Design review of a nanobody against a cyanobacterial DUF4332 protein

The binder covered a largely helical surface of a DUF4332 domain-containing protein from Cyanobacteriota, where leucines and glutamines lay beside basic side chains and the end of the chain. All structures and binding outcomes described here were computed predictions, not measurements.

Target sequence: MPSNSIQLRNWPIEQLPGISNQQQQQLKALNIFTTLDLLRMTRSQSARLQLAQQLNSHPKHVNKWSALAKLACLPSVGCQYCGLLLHAGISSPQQLALLPVAQLHAQLKRLHVKLMQRPDLSPDTAQVSQWITEAKQLCS

Starting nanobody, numbered sequentially along its chain: QLQLVESGGGLVQAGGSMRLSCAASGTISGVLMGWHRQAPGKQRELVAKIFGRFTFYDDSVKGRFTISRDNTKNTVYLQMNSLKVEDTAVYYCAALHIDGEVDRYWGQGTQVTVSS

Structure prediction before any mutation:
């Protein structure tokens, strides 16, 4: 059991970005209703390939959904920020737990400038620190 | 499910070097791997962690120890240089995986004894 009392947050799969209505129905037909269900079914590379075959989908989509689901399990990240983190190259809480706050904050700010020209929308240092703190607690 | 087996421990003189290995029974790709140690009469403490290309070291070993991995052999290493008597401990390999819950696995430990 976790020693730091943070619990993995569970979301309906409809809340993950990048899953079409048809894909949502296919996942539900396989008894995958939530992000934790999805993680259970994508535990290994072979499991992800098998799910992709069952969905008649490219494995890259299942890989992306699995990464988003892992990130969304952190309460302060959730479905709101999982996409941003993945776009910045962070694909799991284990990776996030090892990153310095200042490094990630700078990386996200550069991303907002480069892709959206909106540095004012980049999460501040406090938000990034909260994400990393939660990841460290989960991975302690 | 995932089994971890440490090797490479033993007796070494202060100032010496030693390399520990941790062989995993399955893929370590996507798994947070680490080394912890427990000295006599002390609590187990983190030494180093590795996930992908990212590493973390406790301040007490920074600059002296290097964690690395070989995914093709499902093996994690701890290269320990400039060893001190206070590094004497049982060293444990650890793995952490997130797959709907947090799964943590430990090896049996390997003794490292640094003599003065």

Initially, binder Leu32 in CDR1 and Leu96 and Ile98 in CDR3 gathered around target Gln94, while CDR2 covered target Gln95, Leu98 and Leu99. Each step was compared with its parent, the best design up to that point.

Step 1 combined p.Phe51Leu, p.Asp99Phe and p.Val102Tyr, and underperformed severely in silico. In the parent, Phe51 lay against target Ser92, Gln94 and Gln95, Asp99 paired with target Arg43, and Val102 touched target Leu8 and Leu138. The variant could not be placed reliably, and no single substitution could be blamed.

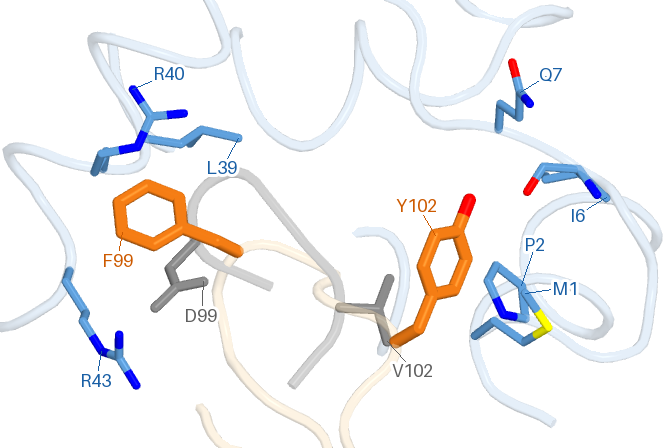
Binder p.Asp99Phe and p.Val102Tyr overlaid on the parent's pose near target Leu39 and Arg43, with old side chains gray, new ones orange and target residues blue. Only one of the repeated predictions is pictured each time, with dashes for its possible hydrogen bonds; the text follows the consensus of the predictions, so the two can differ.

Step 2, p.Lys49Tyr, was predicted to be very damaging. The lysine had rested on target Leu98 and hydrogen-bonded to the backbone of target Cys139. A rigid ring may not have fitted where that flexible chain ran, although the resulting binding mode was uncertain.

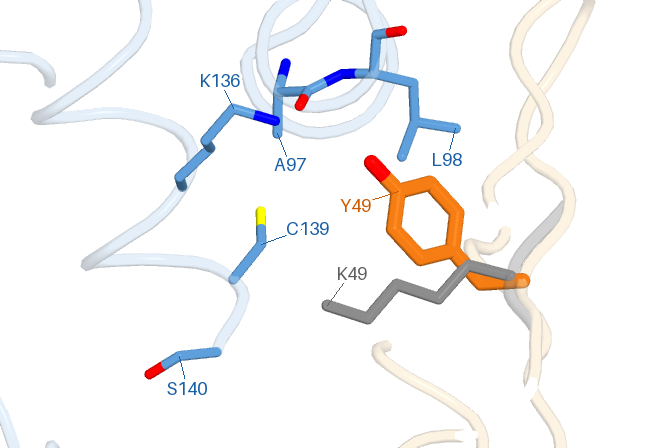
Binder p.Lys49Tyr overlaid on the parent's pose near target Leu98 and Cys139.

With p.Gly100Tyr, step 3 underperformed by a wide margin in silico. This CDR3 glycine had only grazed target Leu8, Leu36 and Leu39. No dependable complex emerged, perhaps because the loop needed glycine's small size or backbone freedom.

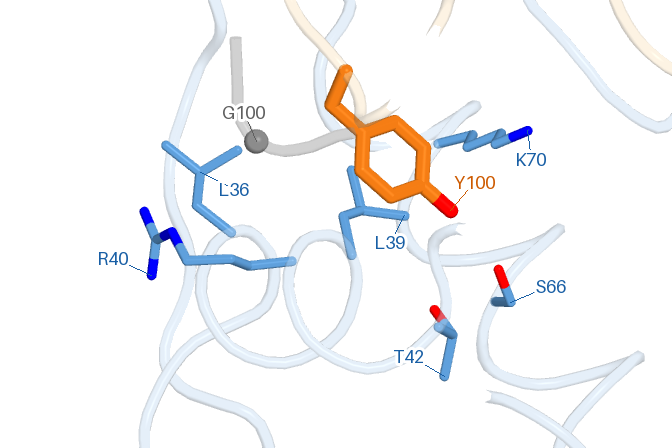
Binder p.Gly100Tyr overlaid on the parent's pose near target Leu36 and Leu39.

Step 4, p.Arg104Lys, was predicted to be damaging. The arginine, in CDR3, had hydrogen-bonded to the backbone of target Ser140. Lysine kept the charge but left the placement uncertain, suggesting that arginine's reach or guanidinium group mattered.

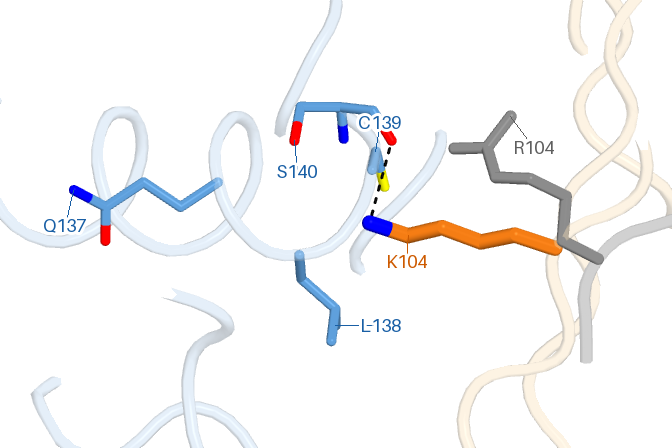
Binder p.Arg104Lys beside target Leu138, Cys139 and Ser140.

Step 5 joined p.Leu32Met, p.Lys49Val and p.Thr55Val, and greatly underperformed in silico. Binder Leu32 had contacted target Gln94 and Cys139, whereas Thr55 had no consistent partner. Valine may have been too short to replace lysine against target Leu98, but without a trustworthy structure the cause stayed open.

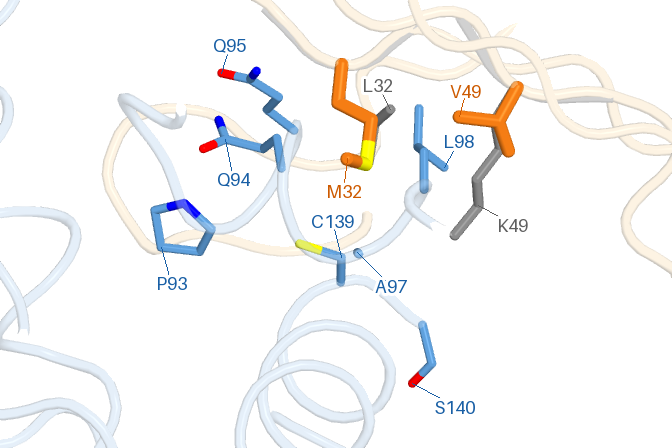
Binder p.Leu32Met and p.Lys49Val overlaid on the parent's pose near target Gln94, Leu98 and Cys139.

Step 6, p.Phe56Glu, greatly outperformed the parent in silico and was carried forward. The CDR2 phenylalanine had scarcely reached target Leu98. Glutamate settled against that leucine and formed a salt bridge with target Lys136, so the gain plausibly came from exchanging an underused ring for a complementary charge.

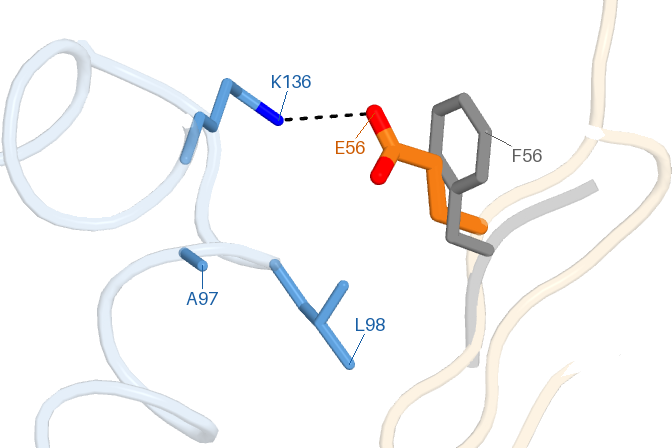
Binder p.Phe56Glu beside target Leu98 and Lys136.

In step 7, p.Val102Leu was predicted to be highly damaging. The valine had nestled against target Leu8 and Leu138. Leucine is also hydrophobic, yet gave no reliable pose, suggesting a preference for a shorter, beta-branched side chain.

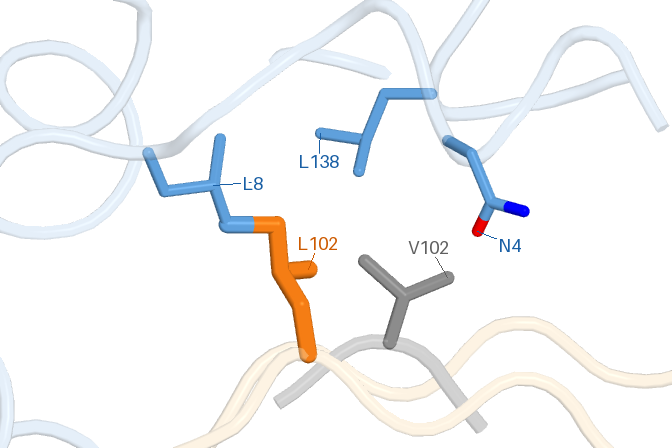
Binder p.Val102Leu beside target Asn4, Leu8 and Leu138.

Step 8 brought together p.Gly30Leu, p.Gly100Ser and p.Arg104His, and underperformed heavily in silico. It replaced two glycines that skimmed the target and the arginine that bonded to target Ser140. The new contacts were unresolved, and any of these substitutions could have been responsible.

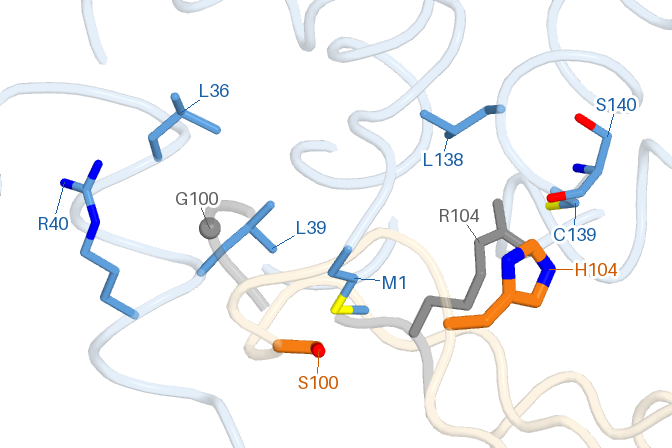
Binder p.Arg104His and p.Gly100Ser overlaid on the parent's pose near target Leu39 and Ser140.

Step 9, p.Gly30Asp, was predicted to be advantageous and was kept. Where the CDR1 glycine had brushed target Gln94, the new residue made a backbone hydrogen bond with it and a salt bridge with target Arg48. An acid again appeared to suit a basic neighbour.

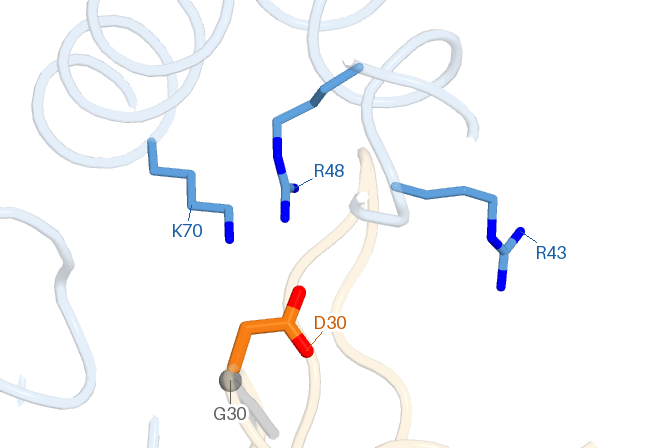
Binder p.Gly30Asp beside target Arg43, Arg48 and Lys70.

Together, p.Leu32Tyr, p.Leu96Thr and p.Asp99Gln were predicted to be very damaging in step 10. Both leucines had leaned on target Cys139, and the aspartate on target Arg43. Enlarging one leucine and making the other small and polar may have spoiled that packing, though the model was too uncertain to tell.

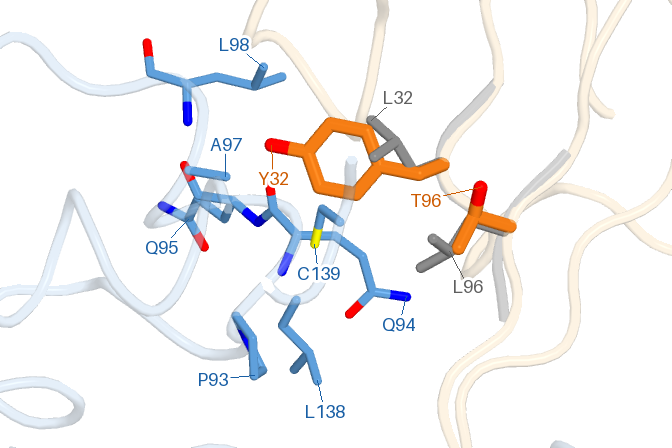
Binder p.Leu32Tyr and p.Leu96Thr overlaid on the parent's pose near target Gln94 and Cys139.

Step 11, p.Phe54Leu, outperformed the parent in silico and replaced it. Leucine covered the same target residues as the ring: Gln95, Leu98 and Leu99. Elsewhere, binder Asp30 lost its salt bridge and Phe51 lost touch with target Ser92. An aliphatic chain may have fitted better, but the contacts did not explain the gain.

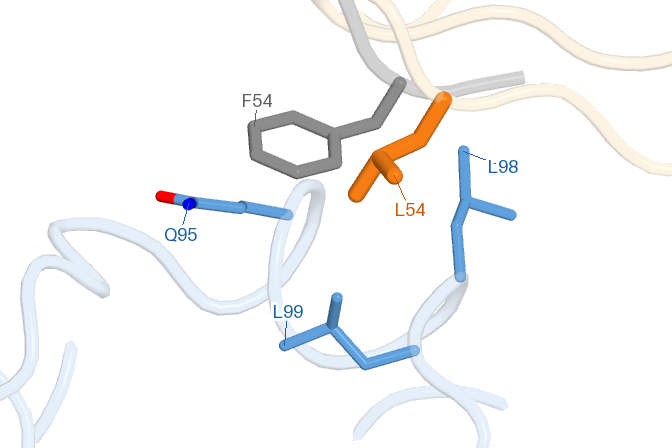
Binder p.Phe54Leu beside target Gln95, Leu98 and Leu99.

Step 12, comprising p.Ile50Pro, p.Ile98Thr and p.Asp99Asn, underperformed sharply in silico, with no convincing placement. Threonine offered less hydrophobic surface to target Pro93 and Gln94, asparagine removed a charge beside target Arg43, and proline could have distorted CDR2. Their effects could not be separated.

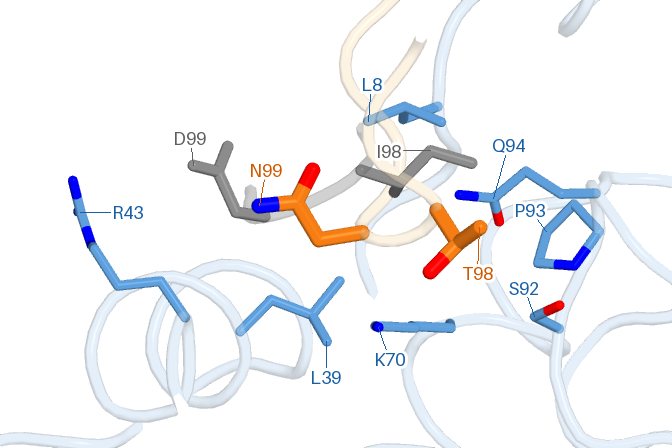
Binder p.Ile98Thr and p.Asp99Asn overlaid on the parent's pose near target Arg43, Pro93 and Gln94.

In step 13, p.Arg53Thr was predicted to be tolerated, about level with the parent, and was not kept. Neither residue at this CDR2 position engaged the target steadily. Binder Asp99 regained a salt bridge with target Arg43, without evident benefit.

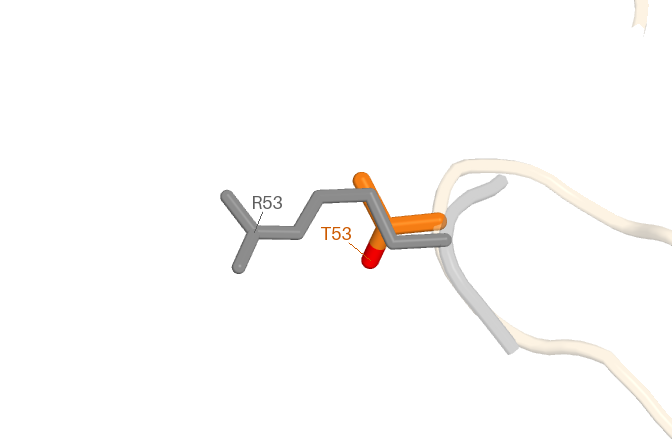
Binder p.Arg53Thr, with no target residue close enough to draw.

Step 14 combined p.Val31Ala, p.His97Phe and p.Asp103Thr, outperformed the parent in silico, and was carried forward whole. Binder Ala31 and Phe97 only brushed target Gln94, and position 103 had no steady partner before or after. Binder Asp30 recovered its bridge to target Arg48, while Lys49 lost its hydrogen bond to target Cys139. The benefit may have come from loop positioning, and no one substitution could be credited.

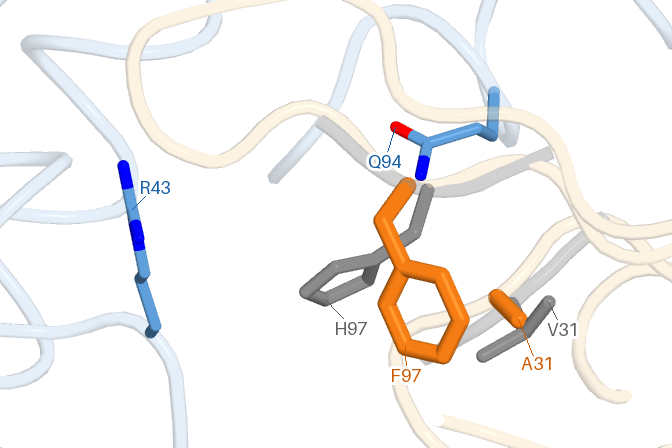
Binder p.His97Phe and p.Val31Ala beside target Arg43 and Gln94.

Step 15 combined p.Leu96Phe, p.Ile98Leu and p.Gly100Ile, and was predicted to be severely damaging. Binder Phe96 reached target Leu138, Leu98 traded target Gln94 for Leu8, and Ile100 pressed against target Leu39 and Arg40. However, binder Asp30 lost its salt bridge and Val102 left target Leu8, suggesting that the added bulk displaced existing contacts.

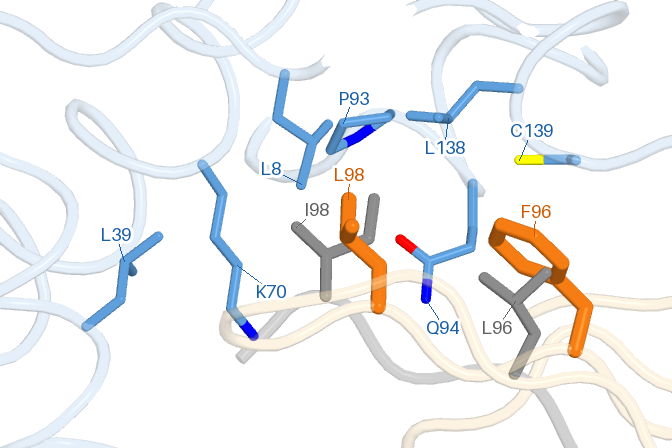
Binder p.Ile98Leu and p.Leu96Phe beside target Pro93, Gln94 and Leu138.

Step 16, p.Gly100Met, underperformed in silico. Methionine lay against target Arg40, and binder Ile98 gained a backbone hydrogen bond with target Lys70. In exchange, binder Leu96 lost its backbone bond with target Gln94, and Val102 again left target Leu8. Accommodating a side chain here probably shifted CDR3.

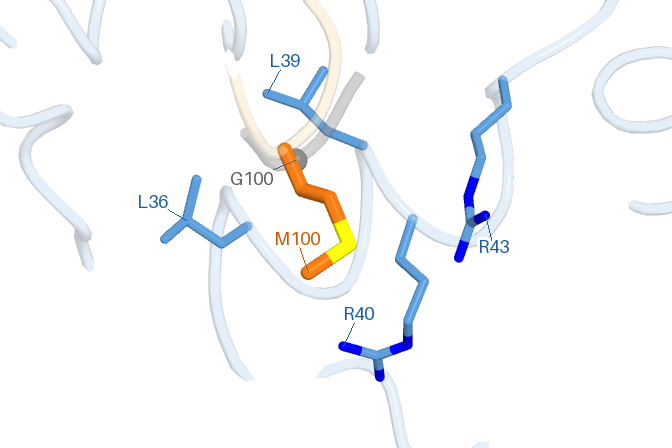
Binder p.Gly100Met beside target Leu36, Leu39 and Arg40.

For step 17, p.Ile98Arg was predicted to be highly damaging. Isoleucine had fitted against target Pro93, Gln94 and Leu138. The variant had no credible pose, possibly because this largely nonpolar patch could not accommodate a long, charged chain.

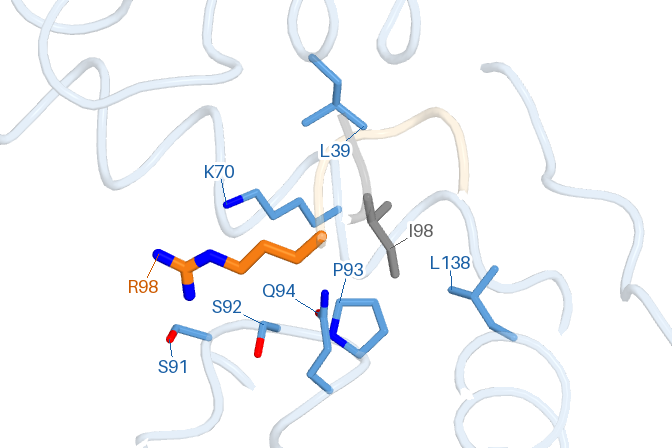
Binder p.Ile98Arg beside target Lys70, Pro93 and Leu138.

Step 18, p.Asp99Gly, roughly matched the parent in silico and was not adopted. Packing against target Arg43 disappeared, but a backbone hydrogen bond with it survived. Binder Glu101 formed a salt bridge with the same arginine, which may have compensated.

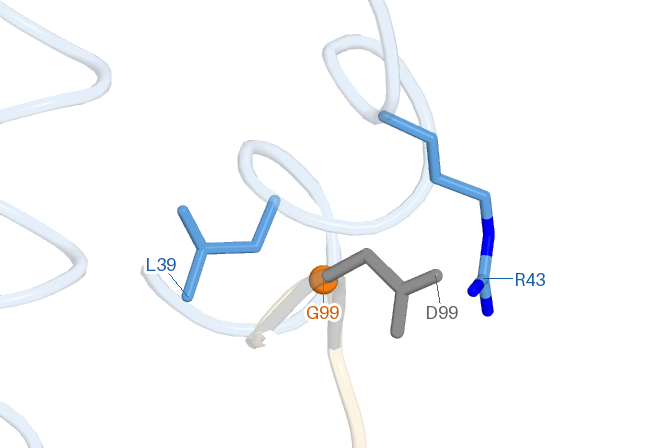
Binder p.Asp99Gly beside target Leu39 and Arg43.

The best design came from step 14 and far outperformed the start in silico, with a confidently predicted interface. It carried p.Gly30Asp, p.Val31Ala, p.Phe54Leu, p.Phe56Glu, p.His97Phe and p.Asp103Thr.

Final sequence: QLQLVESGGGLVQAGGSMRLSCAASGTISDALMGWHRQAPGKQRELVAKIFGRLTEYDDSVKGRFTISRDNTKNTVYLQMNSLKVEDTAVYYCAALFIDGEVTRYWGQGTQVTVSS

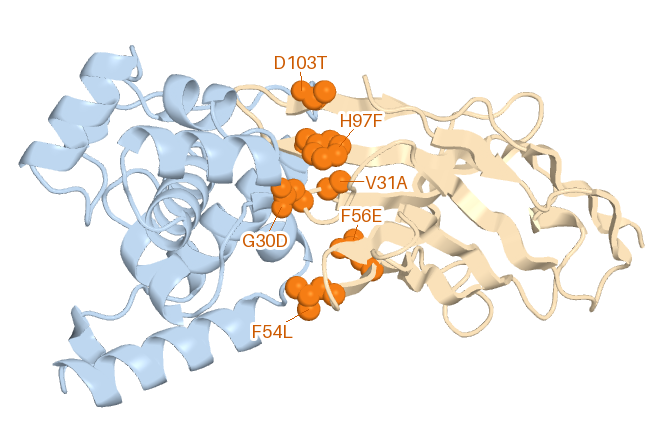
The final complex, with the target pale blue, the binder pale orange and side chains differing from the start as orange spheres.

Overall, the predictions favored a closely fitted hydrophobic centre flanked by acids. Binder Leu32, Phe51, Leu96 and Ile98 surrounded target Gln94, with leucine preferred to phenylalanine at binder position 54 and valine to leucine at 102. Glutamate at binder position 56, facing target Lys136, gave the largest predicted gain, and aspartate at 30, facing target Arg48, also helped. The predictions also favored keeping binder Lys49 against target Leu98, Arg104 at the backbone of target Leu138 and Ser140, and glycine at binder position 100. They tolerated threonine at binder position 53 and glycine at 99, but disfavored tyrosine at 49, arginine at 98, lysine at 104 and extra bulk at 100 or 102.